# Binding an arginine-rich face of a DUF6314 protein

Arginine is an awkward partner: its tip is charged, flat and eager for hydrogen bonds, while its stem is greasy. This site on a DUF6314 domain-containing protein from Cryptosporangium spreads arginines across its strands, among acidic and hydrophobic side chains, and an antibody Fv has to accommodate them all.

Target sequence: MNPYDLVGEWELARRVVDQATGVHGRVSGDLRVSAETEGLVFAESGVLLWEGHRLPVSRVSRLRSVDGEWWMLFEDGRPFHPWRPGVPVVHPCGADTYDGLVDVDQDGRRMRTLWDVHGPAKSQRLITRFTRRGGFRQIG

Starting Fv: VH: EVQLVQSGAEVKKPGSSVKVSCKASGYTFTDHYMHWVRQAPGQGLEWIGEIDPEDGETKYNQKFKDRATLTVDKSTSTAYMELSSLRSEDTAVYYCARSISITNAGILAVWGQGTLVTVSS VL: DIQMTQSPSSVSASVGDRVTITCKASQSIFDELAWYQQKPGKSPKLLIYKLEGLQSGVPSRFSDSGSGTDFTLTISSLQPEDFATYFCQQDLSFLLTFGGGTKVEIK

Computed backbone of the complex, before any changes:
């Protein structure tokens, strides 16, 4: 799948599970994937429901080709992980380790990300589903 | 109230085709995926495929890909499942089922009453 | 495809019993599992979806647990209206698969 095929508007649903306590939260919102000069911008926005509270949340990530391989970067350009749909990836972050998987459905209408975060002070699982909004195009 | 109402039972000969309809009401038809699931007598549930009513895009269980065709008519809020080259093992109850939401498109919250299709020589 | 294996295939129980039904996935599905109830001659009904709790109108005696590959549905005190067949279902792979079903019968 060409990453540029992901351009468009997506609905977002995320579950955040604290594996030590079993407490979980949910995010509902939107993802906009847009093309820029050197790749793609992934702009998430939504509302987190956590322990009875509603909190606005947002995140910007960038997808860029680096030496012939696509990489997901944080907003500031630091590398997060290689873009390898269907293949597990690892991101070390301080004392924490992020084990991830990105899946993109063959028809390009649904994506999922899975992250297990483990460190001295936390154990969390994040499961995010993205579904294209109505009026889908095969190429963005 | 959300309802899915299916067409009546059918008796078919081997080698023929069947087309089952599923009329939706009580919600915006294009806001949810529609799925088709079958159940042979005394057996479990088997997913046939799904359709996005917004633009008619489909996905099929590989087992049915060459014989099943899912369509929609947005003007009547009706989904259709056609199965061709029928065999006796296609005898089953066929259900339409609507997803719970666009983002949880694989969770089947609303089911039609089922349509018995009997294939006999 | 992700295969879902349910056990037992049937169970005979009395009103008031605790009934436990298991579901195994051929690979990790994390928490992406739903349970359905089907009464004789009726369509399936969604009971529990992932870890988000019971669906509207579903009694609190139903609960689920598990993650990864091993999941359970528990009926804490069986009632007469709970005699039915129960199916698990995964939706992680964008291709839906169901378990083979567990029939709960009155002893």
């Amino acid at each position: 799948m060409n990453p540029y095929d992901l351009v468009g508007e997506w609905e977002l649903a995320r579950r955040v599970v604290d594996q030590a306590t079993g407490v979980h939260g949910r995010v509902s919102g939107d993802l906009r994937v847009s093309a820029e000069t050197e790749g793609l911008v992934f702009a998430e926005s939504g509302v987190l429901l956590w322990e009875g509270h509603r909190l606005p949340v947002s995140r910007v990530s960038r997808l860029r080709s680096v030496d012939g391989e696509w990489w997901m970067l944080f907003e500031d350009g630091r590398p997060f992980h290689p873009w390898r749909p269907g293949v597990p990836v690892v991101h070390p972050c301080g004392a924490d380790t992020y084990d991830g998987l990105v899946d993109v459905d063959q028809d390009g209408r649904r994506m999922r990300t899975l992250w297990d975060v483990h460190g001295p002070a936390k154990s969390q699982r994040l499961i995010t589903r993205f579904t294209r909004r109505g009026g889908f195009r095969q190429i963005g | 109230e959300v309802q899915l109402v299916q067409s009546g039972a059918e008796v078919k000969k081997p080698g023929s085709s069947v087309k089952v309809s599923c009329k939706a009401s009580g919600y915006t038809f294009t806001d949810h995926y529609m799925h088709w699931v079958r159940q042979a007598p005394g057996q479990g549930l088997e997913w046939i495929g799904e359709i996005d009513p917004e633009d008619g895009e489909t996905k099929y269980n590989q087992k049915f890909k060459d014989r099943a065709t899912l369509t929609v008519d947005k003007s009547t809020s009706t989904a259709y499942m056609e199965l061709s080259s029928l065999r006796s093992e296609d005898t089953a109850v066929y259900y339409c089922a609507r997803s719970i939401s666009i983002t949880n498109a694989g969770i089947l919250a609303v089911w039609g009453q089922g349509t018995l299709v009997t294939v006999s020589s | 495809d992700i295969q879902m294996t349910q056990s037992p295939s049937s169970v005979s129980a009395s009103v008031g019993d605790r009934v436990t039904i298991t579901c195994k996935a051929s690979q990790s599905i994390f928490d992406e599992l739903a349970w359905y109830q089907q009464k004789p001659g009726k369509s399936p009904k969604l009971l529990i979806y992932k870890l988000e709790g019971l669906q509207s109108g579903v009694p609190s005696r139903f609960s689920d647990s598990g993650s990864g590959t091993d999941f359970t549905l528990t009926i804490s005190s069986l009632q007469p209206e709970d005699f039915a067949t129960y199916f698990c279902q995964q939706d992680l792979s964008f291709l839906l698969t169901f378990g083979g079903g567990t029939k709960v019968e009155i002893k």

HC and LC mark the antibody's heavy and light chains, and residues without either label are the target's. Numbering is sequential along each chain. All structures and outcomes here are computed, with no experiments behind them.

## The light chain against the strands

The starting design is the current lead. The first variant puts threonine in place of LC Glu32, which forms a salt bridge with Arg129. The predicted effect on binding is neutral, and the glutamate stays. Threonine only grazes Leu114 and Arg129, so the bridge seems dispensable, perhaps because LC Asp91 also pairs with that arginine.

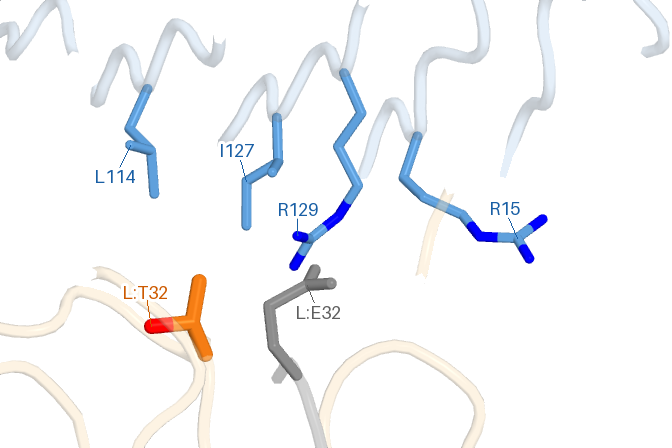
Threonine (orange) in place of LC Glu32 (gray), with the target's Leu114 and Arg129 in blue. Throughout, dashed lines are the polar contacts of just the one model drawn; the description keeps to bonds found in a majority of the models.

Next come three mutations: leucine in place of HC Ile102, which rests on Thr131; leucine in place of LC Lys50, which has no stable partner; and isoleucine in place of LC Phe94, which lies against Asp103, Asp105, Arg110 and Met111. Predicted binding weakens relative to the current lead. No reliable pose emerges, and the blame cannot be divided.

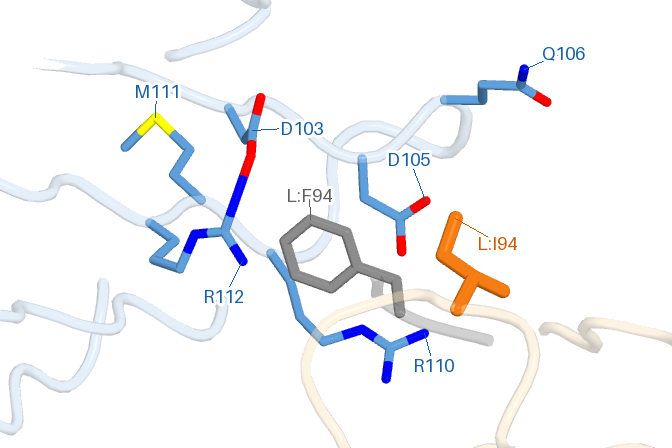
Isoleucine in place of LC Phe94, overlaid on the earlier pose near Asp103, Asp105 and Arg110.

With glutamate alone in place of LC Phe94, at that same patch, the design should come out far behind the current lead. Its placement is uncertain, but a carboxylate would plausibly give up the ring's packing and be repelled by Asp103 and Asp105.

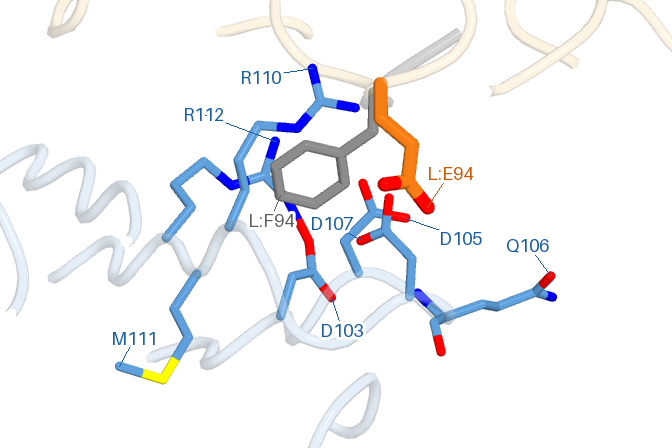
Glutamate in place of LC Phe94, overlaid on the earlier pose near Asp103, Asp105 and Arg110.

Another variant puts phenylalanine in place of LC Leu92, which leans on Arg112 and makes a backbone hydrogen bond to it. The prediction is strongly favorable, and this becomes the current lead. Both contacts persist, while HC Tyr33 now meets Thr131 and HC Thr103 meets Leu12. A flat ring may suit arginine better than a branched chain does, helping the whole Fv settle.

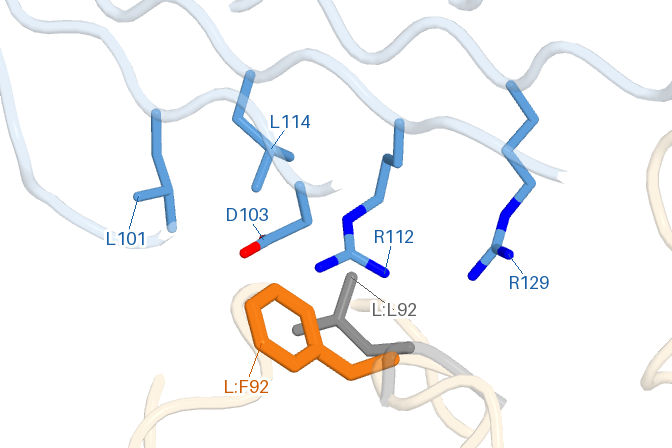
Phenylalanine in place of LC Leu92, with Leu101, Arg112 and Leu114.

## Around Arg110 and Leu114

On the heavy chain, lysine goes in place of HC Tyr33, and glutamine in place of both HC Asn104 and HC Ala105. The originals contact Thr131, Arg129 (faintly) and Arg110, respectively. The computed effect is severely detrimental. Without a dependable pose, contacts cannot say which mutation is responsible.

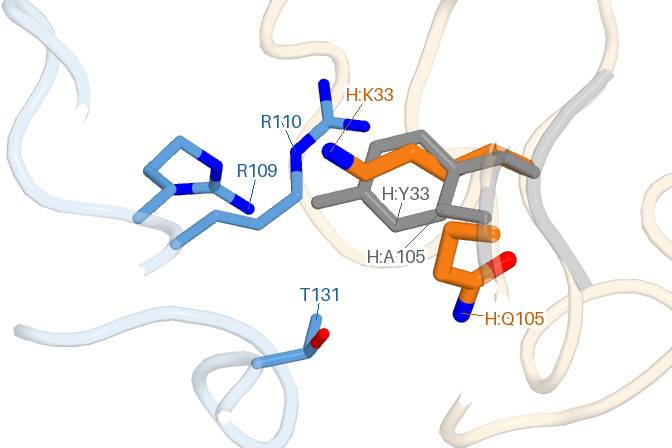
Lysine in place of HC Tyr33 and glutamine in place of HC Ala105, overlaid on the earlier pose near Arg110 and Thr131.

Histidine in place of LC Phe94 changes the ring on the Asp103 and Arg110 patch, where contacts now include Arg112. Modelled binding is much weaker than the current lead's. No trustworthy pose results; a smaller, polar ring is probably a poor substitute for this packing surface.

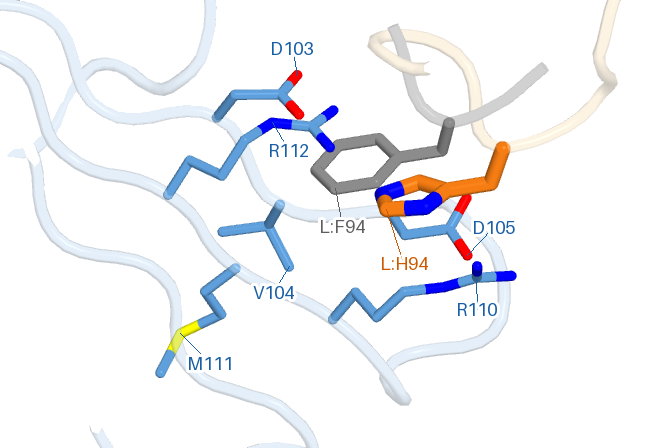
Histidine in place of LC Phe94, with Asp103, Asp105, Arg110 and Arg112.

Now tyrosine goes in place of LC Phe30, which covers Leu101 and Leu114. If tested, it should come out ahead, so it joins the current lead. Tyrosine keeps both leucines and also reaches Arg125, suggesting that a hydroxyl-tipped ring suits this border between greasy and charged surface.

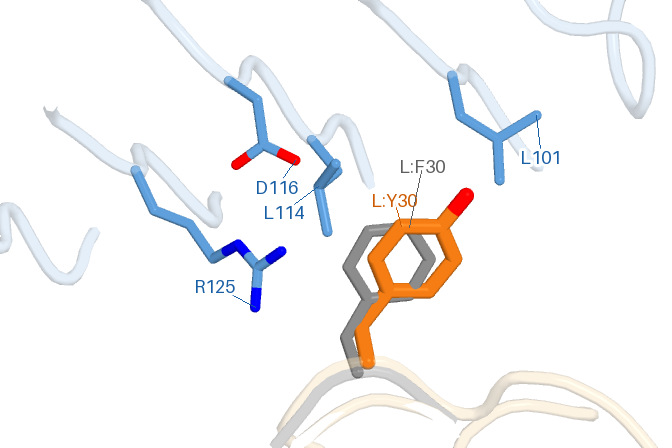
Tyrosine in place of LC Phe30, with Leu101, Leu114 and Arg125.

The same swap, tyrosine in place of LC Phe94, alters a residue that contacts Asp103, Asp105 and Arg110 through Arg112, with a backbone hydrogen bond to Arg110. The prediction is strongly unfavorable. Tyrosine hydrogen bonds to Asp103's backbone, and HC Lys59 gains a salt bridge to Asp107. However, the Met111 and Arg112 contacts and the bond to Arg110 disappear, and HC Ala105 leaves Arg110. Accommodating the hydroxyl apparently pulls the ring out of its seat.

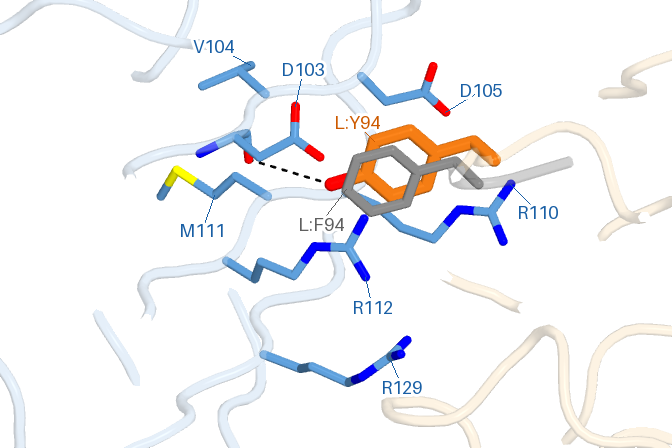
Tyrosine in place of LC Phe94, with Asp103, Asp105, Arg110 and Met111.

## Partners for Arg109, Arg112 and Arg129

One variant combines glycine in place of HC Glu57, which lies along Arg109; glycine in place of LC Leu51, which touches Arg15 and Ile127; and lysine in place of LC Phe92, the partner of Arg112. The predicted effect is highly detrimental. The Fv shifts, none of the new residues holds a lasting contact, and interactions with Leu12, Arg110 and Arg125 are lost elsewhere. Lysine near Arg112 is a reasonable suspect, though it is never tried alone.

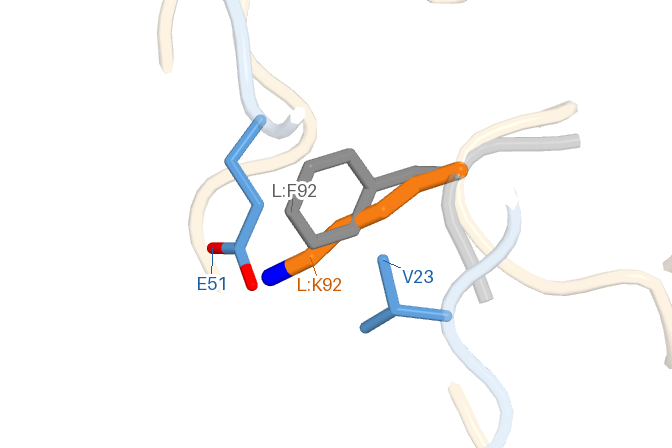
Lysine in place of LC Phe92, with the earlier binder overlaid on the new pose near the target's Val23 and Glu51.

Glutamine in place of each of HC Asp55, LC Asp31 and LC Glu32 neutralizes the acids paired with Arg109, Arg125 and Arg129. Computed binding falls far below the current lead's, with no well-defined pose. Removing this much negative charge may be too costly against such a basic surface.

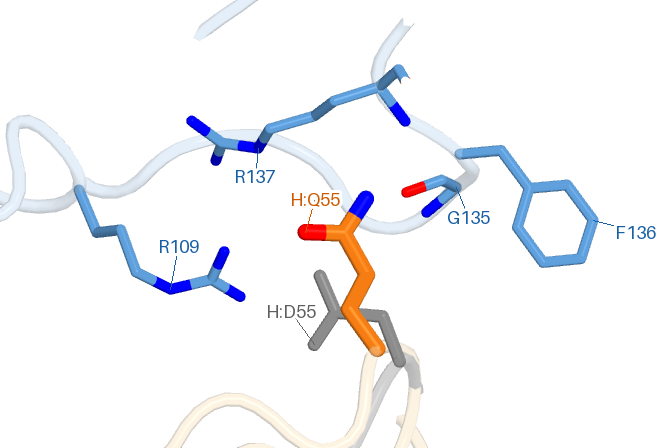
Glutamine in place of HC Asp55, overlaid on the earlier pose near Arg109 and Phe136.

In the framework, isoleucine goes in place of LC Tyr49, which just brushes Arg129. This should come out level with the current lead, and it is not kept. Isoleucine finds no consistent partner, while HC Asn104 gains a hydrogen bond to Arg129. The position looks peripheral.

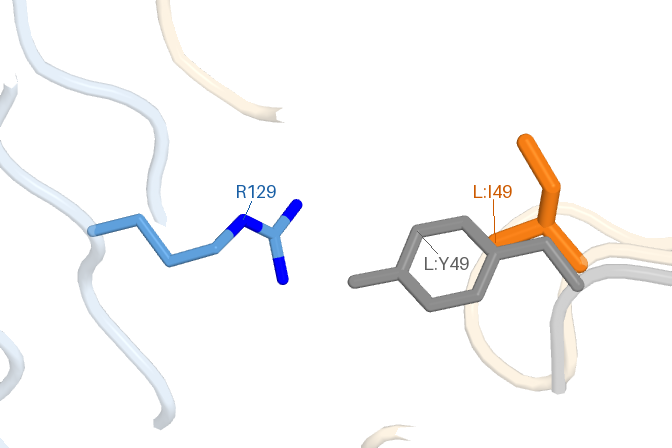
Isoleucine in place of LC Tyr49, with Arg129.

Glutamine in place of HC Glu57 removes a charge lying against Arg109. The prediction shows essentially no effect, leaving the current lead unchanged. Glutamine makes the same contact, so the charge here probably contributes little.

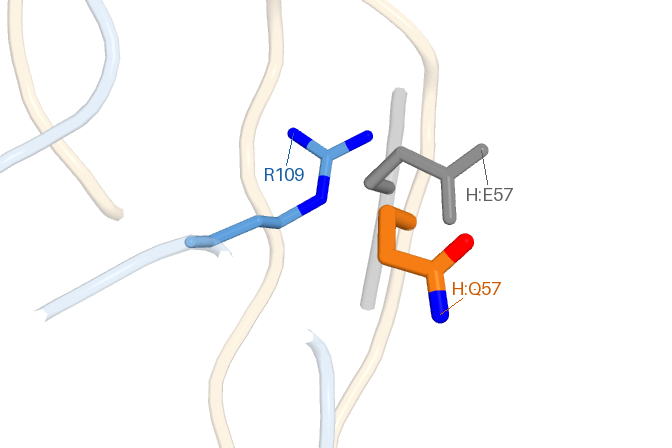
Glutamine in place of HC Glu57, with Arg109.

Valine in place of LC Phe92 trades the ring on Arg112 for a short, branched side chain. The modelled effect is detrimental. Valine retains both the packing and the backbone hydrogen bond, and LC Glu32 picks up Ile127, so the contacts alone do not explain the loss. Valine may simply cover less of the arginine.

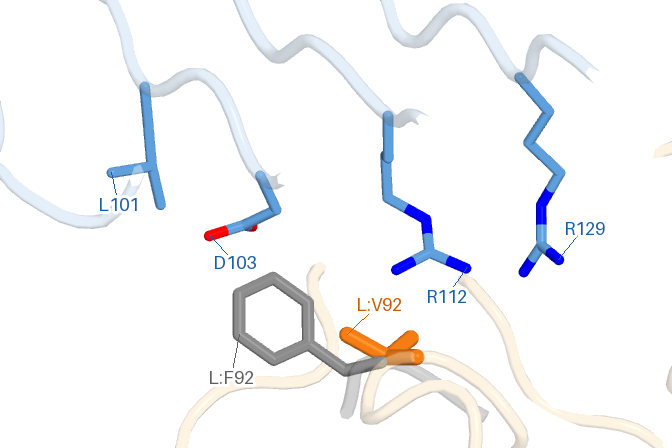
Valine in place of LC Phe92, with Leu101, Asp103 and Arg112.

## The heavy chain at Thr131

The next variant has glycine in place of HC Glu57, arginine in place of HC Ile102 and glutamine in place of HC Asn104. The glutamate rests on Arg109, the isoleucine touches Glu11 and Thr131 with a backbone hydrogen bond to the latter, and the asparagine skims Arg129. Predicted binding improves, and all three enter the current lead.

HC Arg102 keeps the Thr131 interactions and adds a hydrogen bond to Arg132's backbone, HC Gln104 hydrogen bonds to Arg129, and HC Gly57 hardly reaches Arg109. Longer polar side chains may reach partners more easily, but no single mutation can claim the gain.

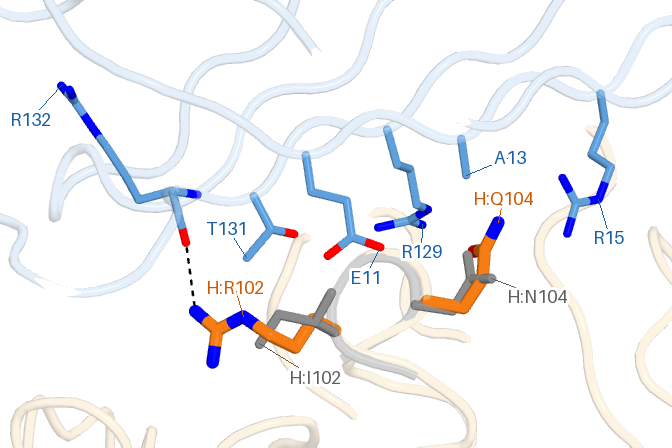
Arginine in place of HC Ile102 and glutamine in place of HC Asn104, with Glu11, Arg129, Thr131 and Arg132.

Lysine in place of HC Tyr33, the ring against Thr131, now appears alone. If tested, it should fall behind the current lead. The lysine sits near Arg110, and although HC Arg102 gains a salt bridge to Glu11, HC Thr103 loses Leu12 and HC Ala105 loses Arg110. Charge repulsion and lost ring packing are the likely causes.

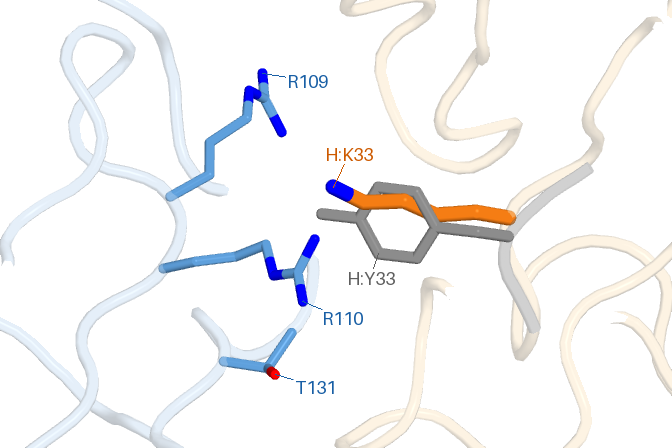
Lysine in place of HC Tyr33, with Arg109, Arg110 and Thr131.

Phenylalanine in place of HC Tyr33 removes only the hydroxyl from that Thr131 partner. The prediction registers no real change, and tyrosine stays. Phenylalanine also rests on Thr131, implying that the ring is what matters.

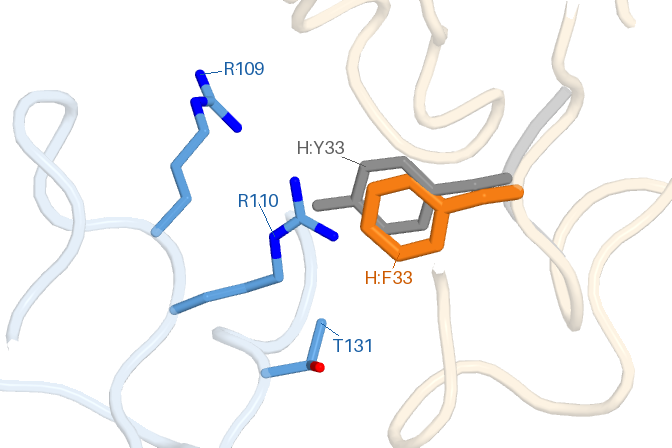
Phenylalanine in place of HC Tyr33, with Arg109, Arg110 and Thr131.

## The light chain at Arg15 and Arg26

Aspartate in place of LC Glu52 shortens an acid that bridges Arg15 and Arg26. The expected effect on binding is neutral, and the current lead stands. Aspartate loses both bridges and only grazes His24, but LC Asp31 and LC Glu32 take up Arg15, and LC Glu32 replaces LC Leu51 on Ile127. Neighboring acids seem able to compensate.

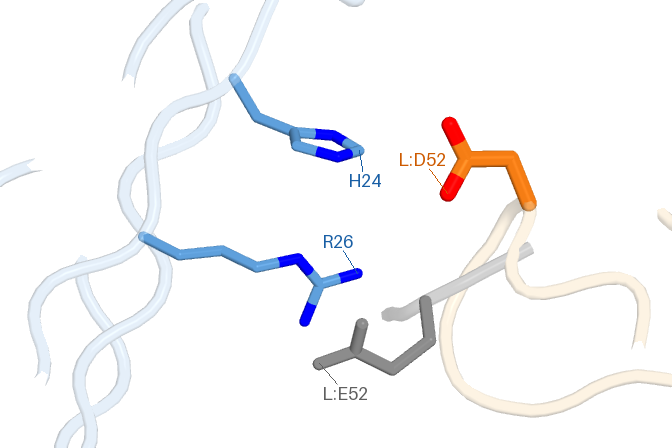
Aspartate in place of LC Glu52, with the earlier binder overlaid on the new pose near His24 and Arg26.

## The whole interface

The best design overall carries LC Tyr30, LC Phe92, HC Gly57, HC Arg102 and HC Gln104. Its interface is confidently modelled, and it is predicted to bind far better than the start.

Final Fv: VH: EVQLVQSGAEVKKPGSSVKVSCKASGYTFTDHYMHWVRQAPGQGLEWIGEIDPEDGGTKYNQKFKDRATLTVDKSTSTAYMELSSLRSEDTAVYYCARSISRTQAGILAVWGQGTLVTVSS VL: DIQMTQSPSSVSASVGDRVTITCKASQSIYDELAWYQQKPGKSPKLLIYKLEGLQSGVPSRFSDSGSGTDFTLTISSLQPEDFATYFCQQDFSFLLTFGGGTKVEIK

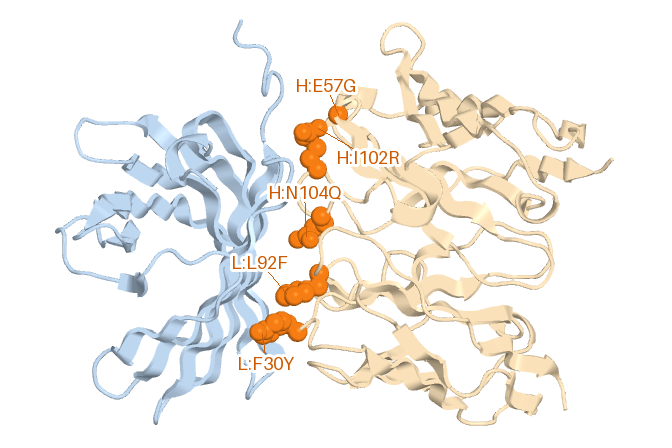
The final complex, with the target pale blue, the binder pale orange and side chains that differ from the start as orange spheres.

The predictions favor aromatic rings at the core of this interface. LC 94 is the most exacting position: phenylalanine far outperforms glutamate, histidine and even tyrosine. LC 92 prefers phenylalanine to leucine or valine against Arg112, LC 30 prefers tyrosine between the leucines and Arg125, and HC 33 takes either tyrosine or phenylalanine on Thr131. Hydrogen bonding from HC Arg102 and HC Gln104 is favored as a package with HC Gly57.

Around these, the modelled interface sets acids against arginines: HC Glu50 at Arg110, HC Asp52 and HC Asp55 at Arg109, LC Asp31 at Arg125, and LC Glu32 and LC Asp91 at Arg129. There is some latitude at HC 57, LC 32, LC 49 and LC 52. The predictions argue against neutralizing several acids at once, putting lysine at HC 33 beside Arg110, shrinking LC 92 or adding polarity at LC 94.